# Mutating a nanobody against a Selenomonas methyltransferase domain-containing protein

Target sequence, possibly one domain of the full protein: MFQKKWGLSLSYSFCARSDLFPMMDLSVPGIRILEVGCACGATLIEIGAQNPTAKLYGVELNEKAAAIAQTYAKVIAMDVEHVEADEIPERFDYIVMGDVIEHLLDPWKALANMRHLLAPGGCVVASIPNVAHISNLYNLLRGLWEYQDAGLLDRTHFRFFTQREIVVMFQKAGFEIEDMRPRQFEVPAPIAELRNELLSLRSITVRREDLDTLQWLVRAGRK

Starting nanobody (VHH) binder: EVQLVESGGGVVQPGGSLRLSCAASGSTFRVFQQAWYRQAPGKQRELVALILIYDFTESADSVKGRFTISRVNAKDTVYLQMNSLRPEDTALYYCYMIFNNGPRPLRYWGQGTLVTVSS

The site centers on an acidic target strand carrying Glu176, Glu178 and Asp179. Around it lie the target's Trp216 and Arg219, a loop spanning Pro22 to Asp25, a helix bearing Arg164 and Val167, and a stretch with Arg207 and Glu209. Numbering is sequential along each chain and follows no antibody scheme.

Every structure and binding effect described here is computed, not measured. Each round mutates the parent, meaning the best binder so far.

## Tyr54Met and Gly102Arg

Tyr54 in CDR2 rests against target Pro182, Glu209 and Trp216, and its backbone hydrogen-bonds to Arg207. The backbone of Gly102 in CDR3 bonds to target Arg219. What do Tyr54Met and Gly102Arg do to predicted affinity?

They lower it sharply, and no reliable binding pose emerges. Losing the aromatic ring or putting arginine near target Arg219 could each be responsible.

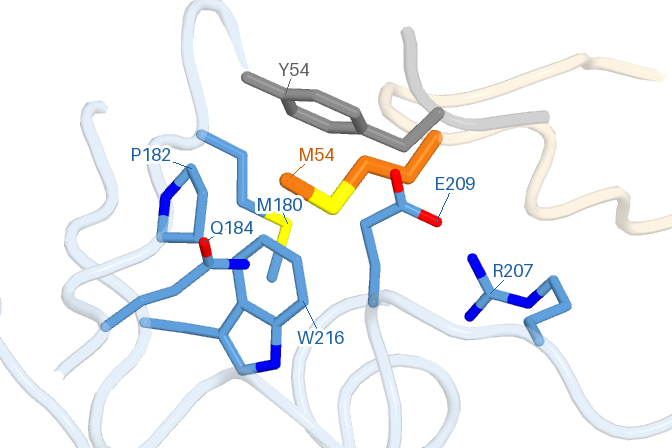
Tyr54Met is overlaid on the parent's pose near target Pro182, Glu209 and Trp216, with the old side chain gray, the new one orange and target residues blue. In every panel, a dashed line is a polar contact in that particular model; some don't hold up in repeat predictions, and the text doesn't count them.

## Gln33Trp and Pro103Gln

Gln33 in CDR1 hydrogen-bonds to the backbone of target Ile177. Pro103 in CDR3 lies against target Met24 and Asp25, its backbone bonding to Arg219. In which direction do Gln33Trp and Pro103Gln push predicted binding?

Steeply downward, leaving the binder's placement uncertain. Tryptophan may be too bulky, or the loop may need its proline.

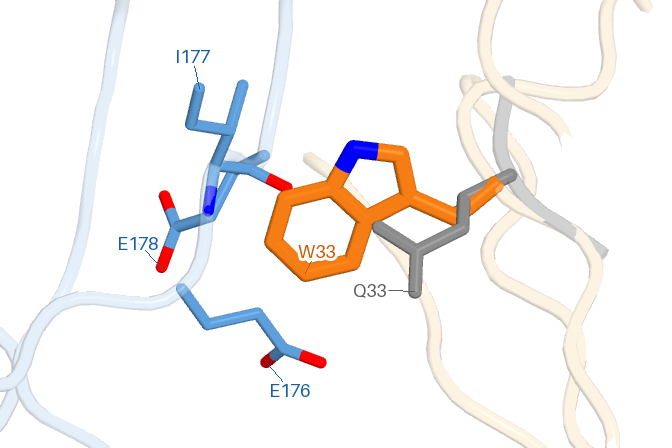
Gln33Trp is overlaid on the parent's pose beside target Glu176, Ile177 and Glu178.

## Pro105Ala

Pro105 in CDR3 sits against target Glu178. Does the Pro105Ala variant lose or gain predicted affinity?

It gains, and becomes the parent. Alanine keeps the contact, while binder Asn100 adds a hydrogen bond to the backbone of target Glu178. Removing the rigid ring may let CDR3 settle more comfortably along the strand.

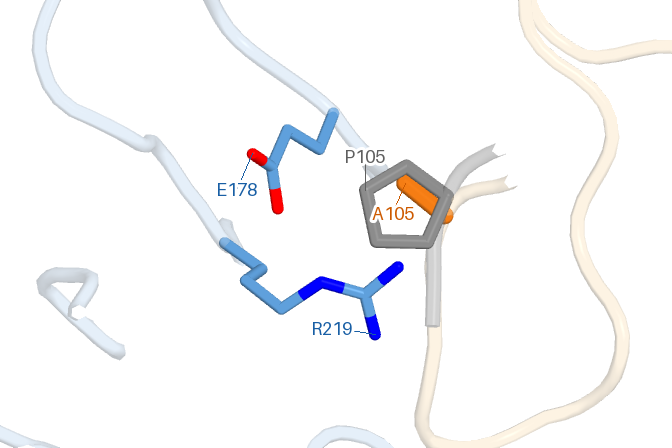
Pro105Ala is shown with target Glu178 and Arg219.

## Asn100Ser

Asn100 in CDR3 touches target Asp179 and hydrogen-bonds to Arg219 and the Glu178 backbone. What does Asn100Ser do to modelled affinity?

Nothing meaningful, so the parent stays. Serine bonds to target Asp179 and Arg219, and binder Arg104 gains a backbone bond to that arginine. These may simply offset the lost bond to target Glu178.

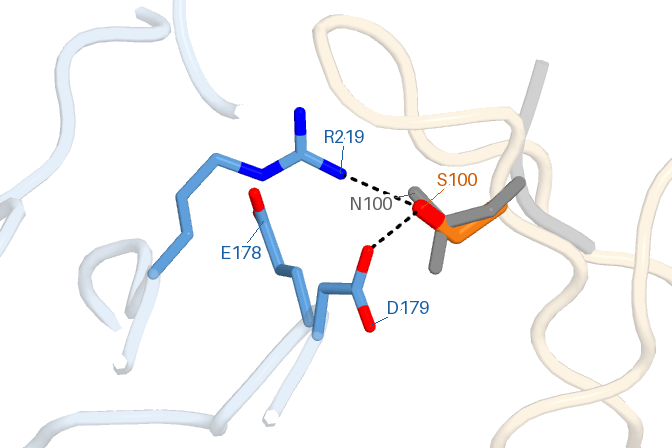
Asn100Ser is shown with target Glu178, Asp179 and Arg219.

## Ile98Phe and Asn100Thr

In CDR3, Ile98 leans on target Glu176, while Asn100 engages target Glu178, Asp179 and Arg219. Which way do Ile98Phe and Asn100Thr move computed binding?

Far downward, with no dependable pose. The larger ring or the branched threonine might crowd the strand, but their effects cannot be separated.

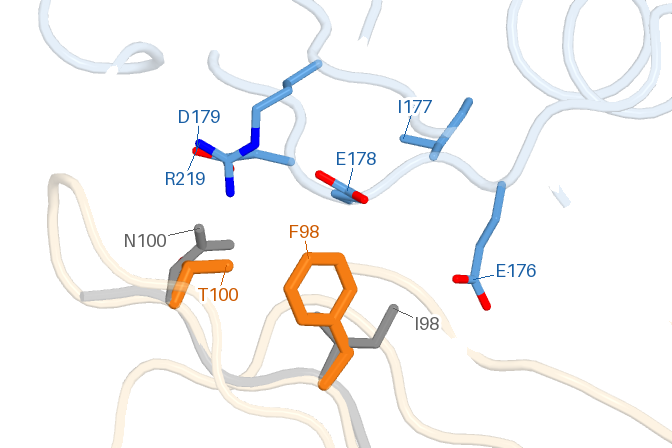
Ile98Phe and Asn100Thr are overlaid on the parent's pose near target Glu176 to Asp179 and Arg219.

## Leu52Pro

Leu52 in CDR2 only grazes target Val167. Is Leu52Pro expected to lose or gain affinity?

It loses a great deal, and the binder cannot be placed with confidence. With so little direct contact at stake, the likelier cause is proline distorting the backbone that supports CDR2.

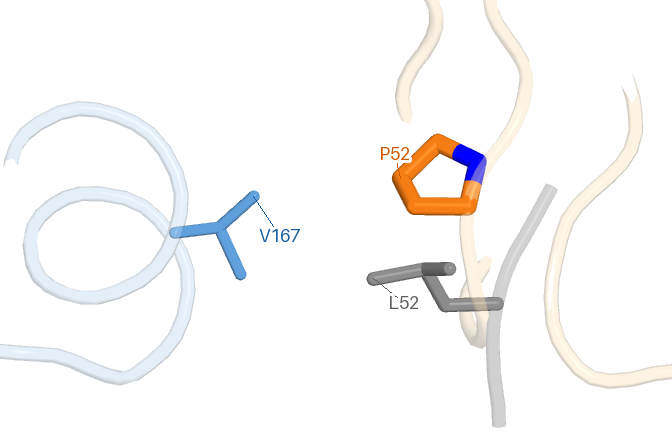
Leu52Pro is shown with target Val167.

## Gln33Asp and Arg104Lys

In this parent, Gln33 just brushes target Glu176 and Ile177, and Arg104 in CDR3 has only slight contact with target Asp25 and Arg219. What do Gln33Asp and Arg104Lys do to predicted affinity?

They reduce it greatly, and no convincing pose remains. Aspartate may be repelled by the acidic strand, although lysine could also be a poor substitute for arginine.

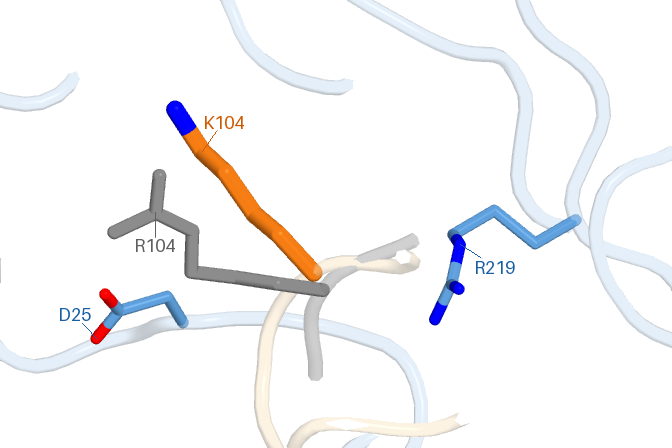
Arg104Lys is overlaid on the parent's pose beside target Asp25 and Arg219.

## Tyr96Phe

Tyr96 in CDR3 touches target Glu176 and hydrogen-bonds to it. In which direction does Tyr96Phe push modelled binding?

Strongly downward, leaving the pose in doubt. Phenylalanine lacks only the hydroxyl, which suggests that this group's bond to the target carboxylate is an important anchor.

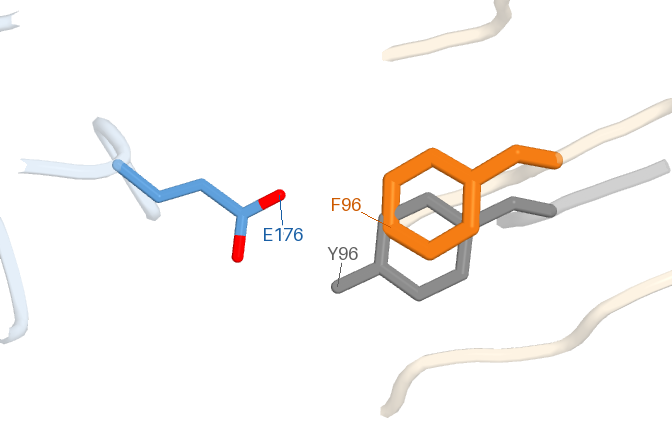
Tyr96Phe is shown with target Glu176.

## Phe32Ile

Phe32 in CDR1 lies along the target strand from Ile177 to Met180. Does Phe32Ile lose or gain computed affinity?

It gains, and joins Pro105Ala in the parent. Isoleucine covers only target Glu178 and Asp179, but binder Leu52 now reaches target Ile177. Binder Glu58 loses its salt bridge to target Arg164, and binder Asn100 and Gly102 lose their bonds to target Arg219. A smaller side chain may allow closer seating, though the contacts alone do not explain the gain.

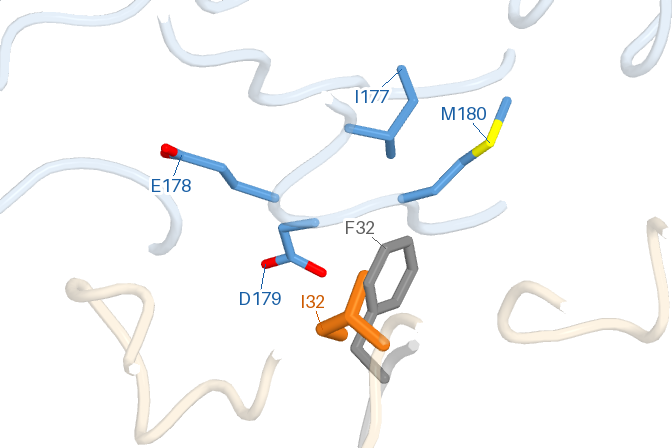
Phe32Ile is shown with target Ile177, Glu178, Asp179 and Met180.

## Tyr54Asp

The ring of Tyr54 still lies against target Pro182, Glu209 and Trp216. What does Tyr54Asp do to expected affinity?

It lowers it. Aspartate forms a salt bridge with target Arg207 and a hydrogen bond to Gln163, but leaves Pro182 and Trp216 and brings negative charge near Glu209. Among other shifts, binder Arg30 loses a salt bridge to target Asp179. The new polar contacts apparently cannot replace the ring's nonpolar surface.

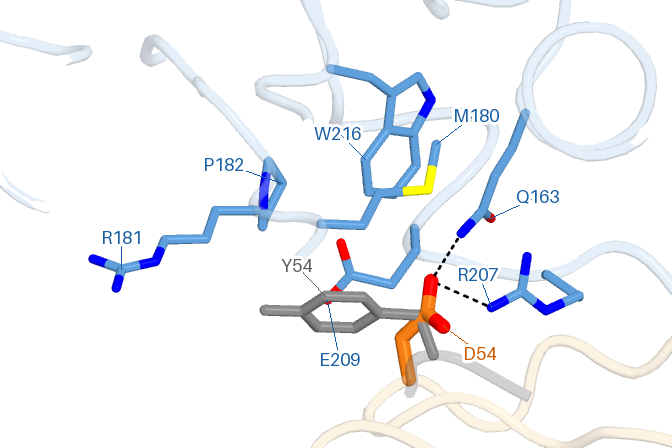
Tyr54Asp is shown with target Gln163, Pro182, Arg207, Glu209 and Trp216.

## Gly102Asn

Gly102 now only skims target Pro22, Met23, Asp179 and Arg181. Which way does Gly102Asn send predicted binding?

A long way down. Asparagine makes faint contact with target Pro22 and Arg181, and polar bonds even appear elsewhere, so the contacts do not account for the drop. The loop may need a backbone shape that glycine adopts most easily.

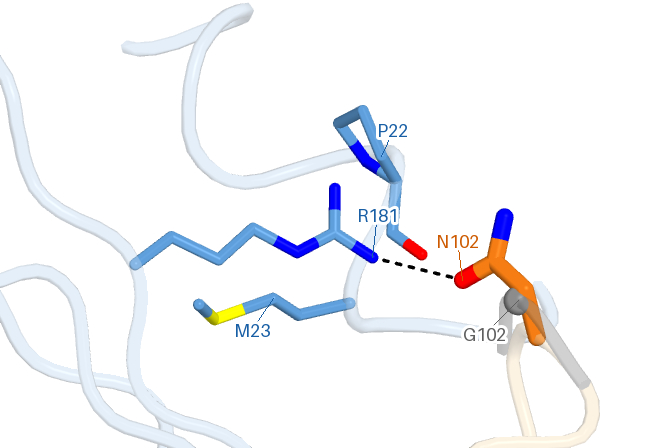
Gly102Asn is shown with target Pro22, Met23 and Arg181.

## Pro103Glu

Pro103 rests on target Met24 and Asp25, with a backbone bond to Arg219. Does Pro103Glu lose or gain modelled affinity?

It loses affinity. Glutamate gives up those contacts and puts a like charge beside target Asp25, whose salt bridge with binder Arg104 disappears. Repulsion and the loss of proline's shape probably both contribute.

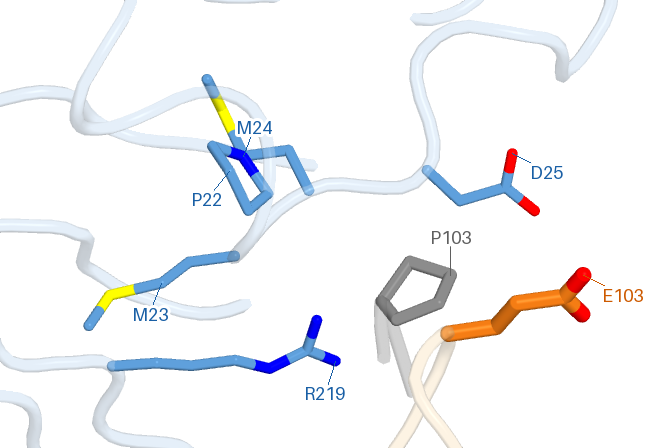
Pro103Glu is shown with target Met24, Asp25 and Arg219.

## Gln33Glu and Phe56Leu

Gln33 lightly touches target Glu176 and Ile177, while Phe56 in CDR2 presses against target Arg164 and Val167. What do Gln33Glu and Phe56Leu do to computed affinity?

They cut it severely, and no trustworthy pose is found. An acid again faces the acidic strand, a plausible cause, but losing the ring against the helix could matter too.

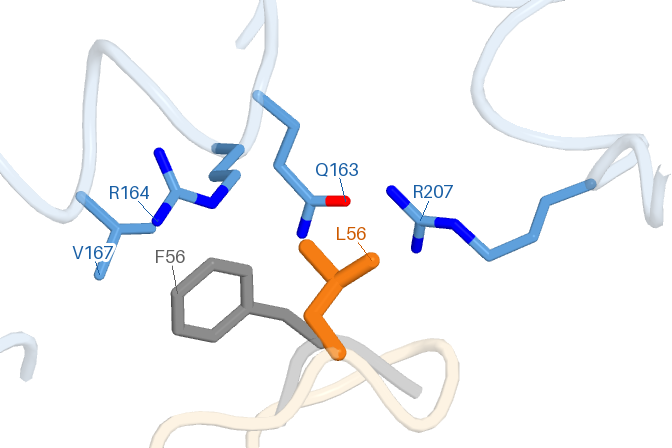
Phe56Leu is overlaid on the parent's pose near target Gln163, Arg164, Val167 and Arg207.

## Ile98Leu and Asn100Ser

Ile98 contacts target Glu176, and binder Asn100 touches target Asp179 while bonding to the Glu178 backbone. In which direction do Ile98Leu and Asn100Ser push predicted binding?

Upward, and both enter the parent. Leucine spans target Glu176 and Glu178, and serine hydrogen-bonds to target Asp179 and Arg219. Binder Arg30, Gln33 and Gly102 gain bonds to target Met180, Glu176 and Arg219, respectively. Serine alone was neutral in an earlier parent, hinting at a role for leucine or the combination, but leucine is never tested alone.

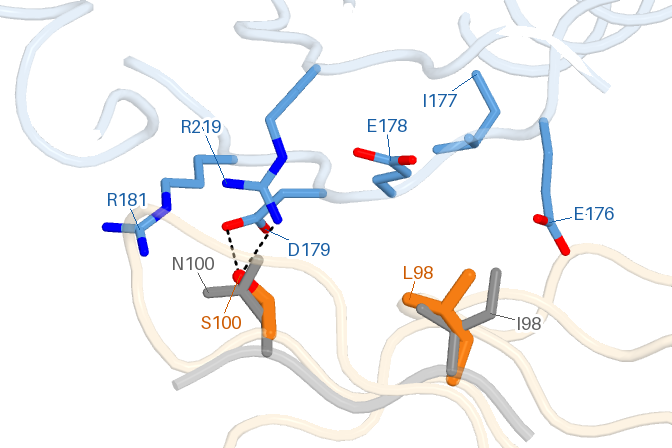
Ile98Leu and Asn100Ser are shown with target Glu176, Glu178, Asp179 and Arg219.

## Leu50Arg and Arg107Glu

Leu50 in CDR2 scarcely reaches target Gln171, whereas Arg107 in CDR3 forms salt bridges with target Glu176 and Glu178. Is the variant with Leu50Arg and Arg107Glu predicted to lose or gain affinity?

It loses heavily. The new arginine pairs with target Glu176 but sits near the positive charge of target Lys223. The glutamate finds no lasting partner, and CDR2 contacts rearrange. Reversing a charge that faces two acids is the likeliest cause, though neither mutation is isolated.

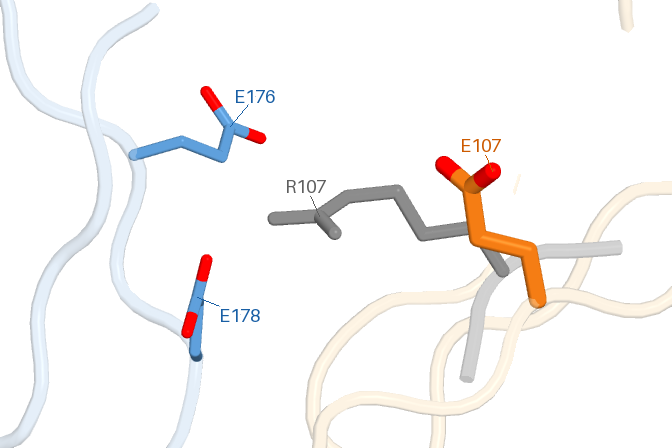
Arg107Glu is shown with target Glu176 and Glu178.

## Ile32Leu and Phe56Lys

Ile32 sits against target Glu178 and Asp179, and binder Phe56 against target Arg164. What do Ile32Leu and Phe56Lys do to expected affinity?

They lower it drastically. Leucine keeps the same partners, but lysine places positive charge beside target Arg164. Binder Gln33 loses its bond to target Glu176, and binder Leu52 comes away from target Val167 and Ile177. Repulsion is a reasonable suspect, although leucine's shape may contribute.

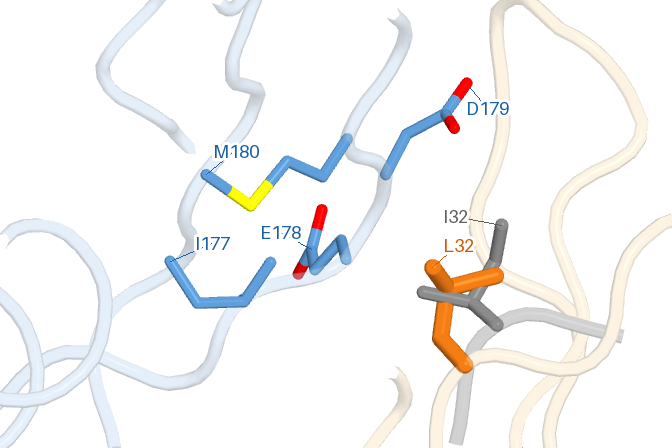
Ile32Leu is shown with target Ile177, Glu178, Asp179 and Met180.

## Which design comes out best?

The best carries Phe32Ile, Ile98Leu, Asn100Ser and Pro105Ala. It is predicted to bind far better than the starting nanobody, with moderate confidence in the modelled interface.

Final sequence: EVQLVESGGGVVQPGGSLRLSCAASGSTFRVIQQAWYRQAPGKQRELVALILIYDFTESADSVKGRFTISRVNAKDTVYLQMNSLRPEDTALYYCYMLFSNGPRALRYWGQGTLVTVSS

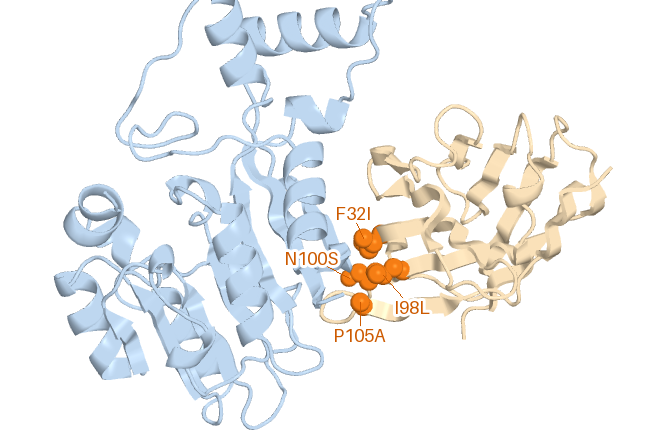
The final complex shows the target in pale blue and the binder in pale orange, with side chains that differ from the start as orange spheres.

## What does this target want from a binder?

Along the target's acidic strand, the predictions favor hydrogen-bond donors and positive charge. Binder Tyr96 offers its hydroxyl to target Glu176, supported by neutral Gln33, while binder Arg107 and Arg30 supply salt bridges. Modest aliphatic side chains fill in around them in the best design: isoleucine at 32, leucine at 98 and alanine at 105. Position 100 accepts serine or asparagine.

At the edges, the predictions favor keeping binder Tyr54 against target Pro182 and Trp216, and binder Gly102 and Pro103 beside the target loop, where binder Arg104 pairs with target Asp25. Binder Phe56 appears to suit the helix, although the evidence for positions 33, 56, 98, 104 and 107 comes only from paired mutations.

They disfavor proline at binder position 52 and acids at 54 and 103. Less certainly, they also disfavor acids at 33 and 107, lysine at 56, and large rings at 33 and 98. A new salt bridge is no guarantee of better predicted binding when it costs established contacts or brings like charges together.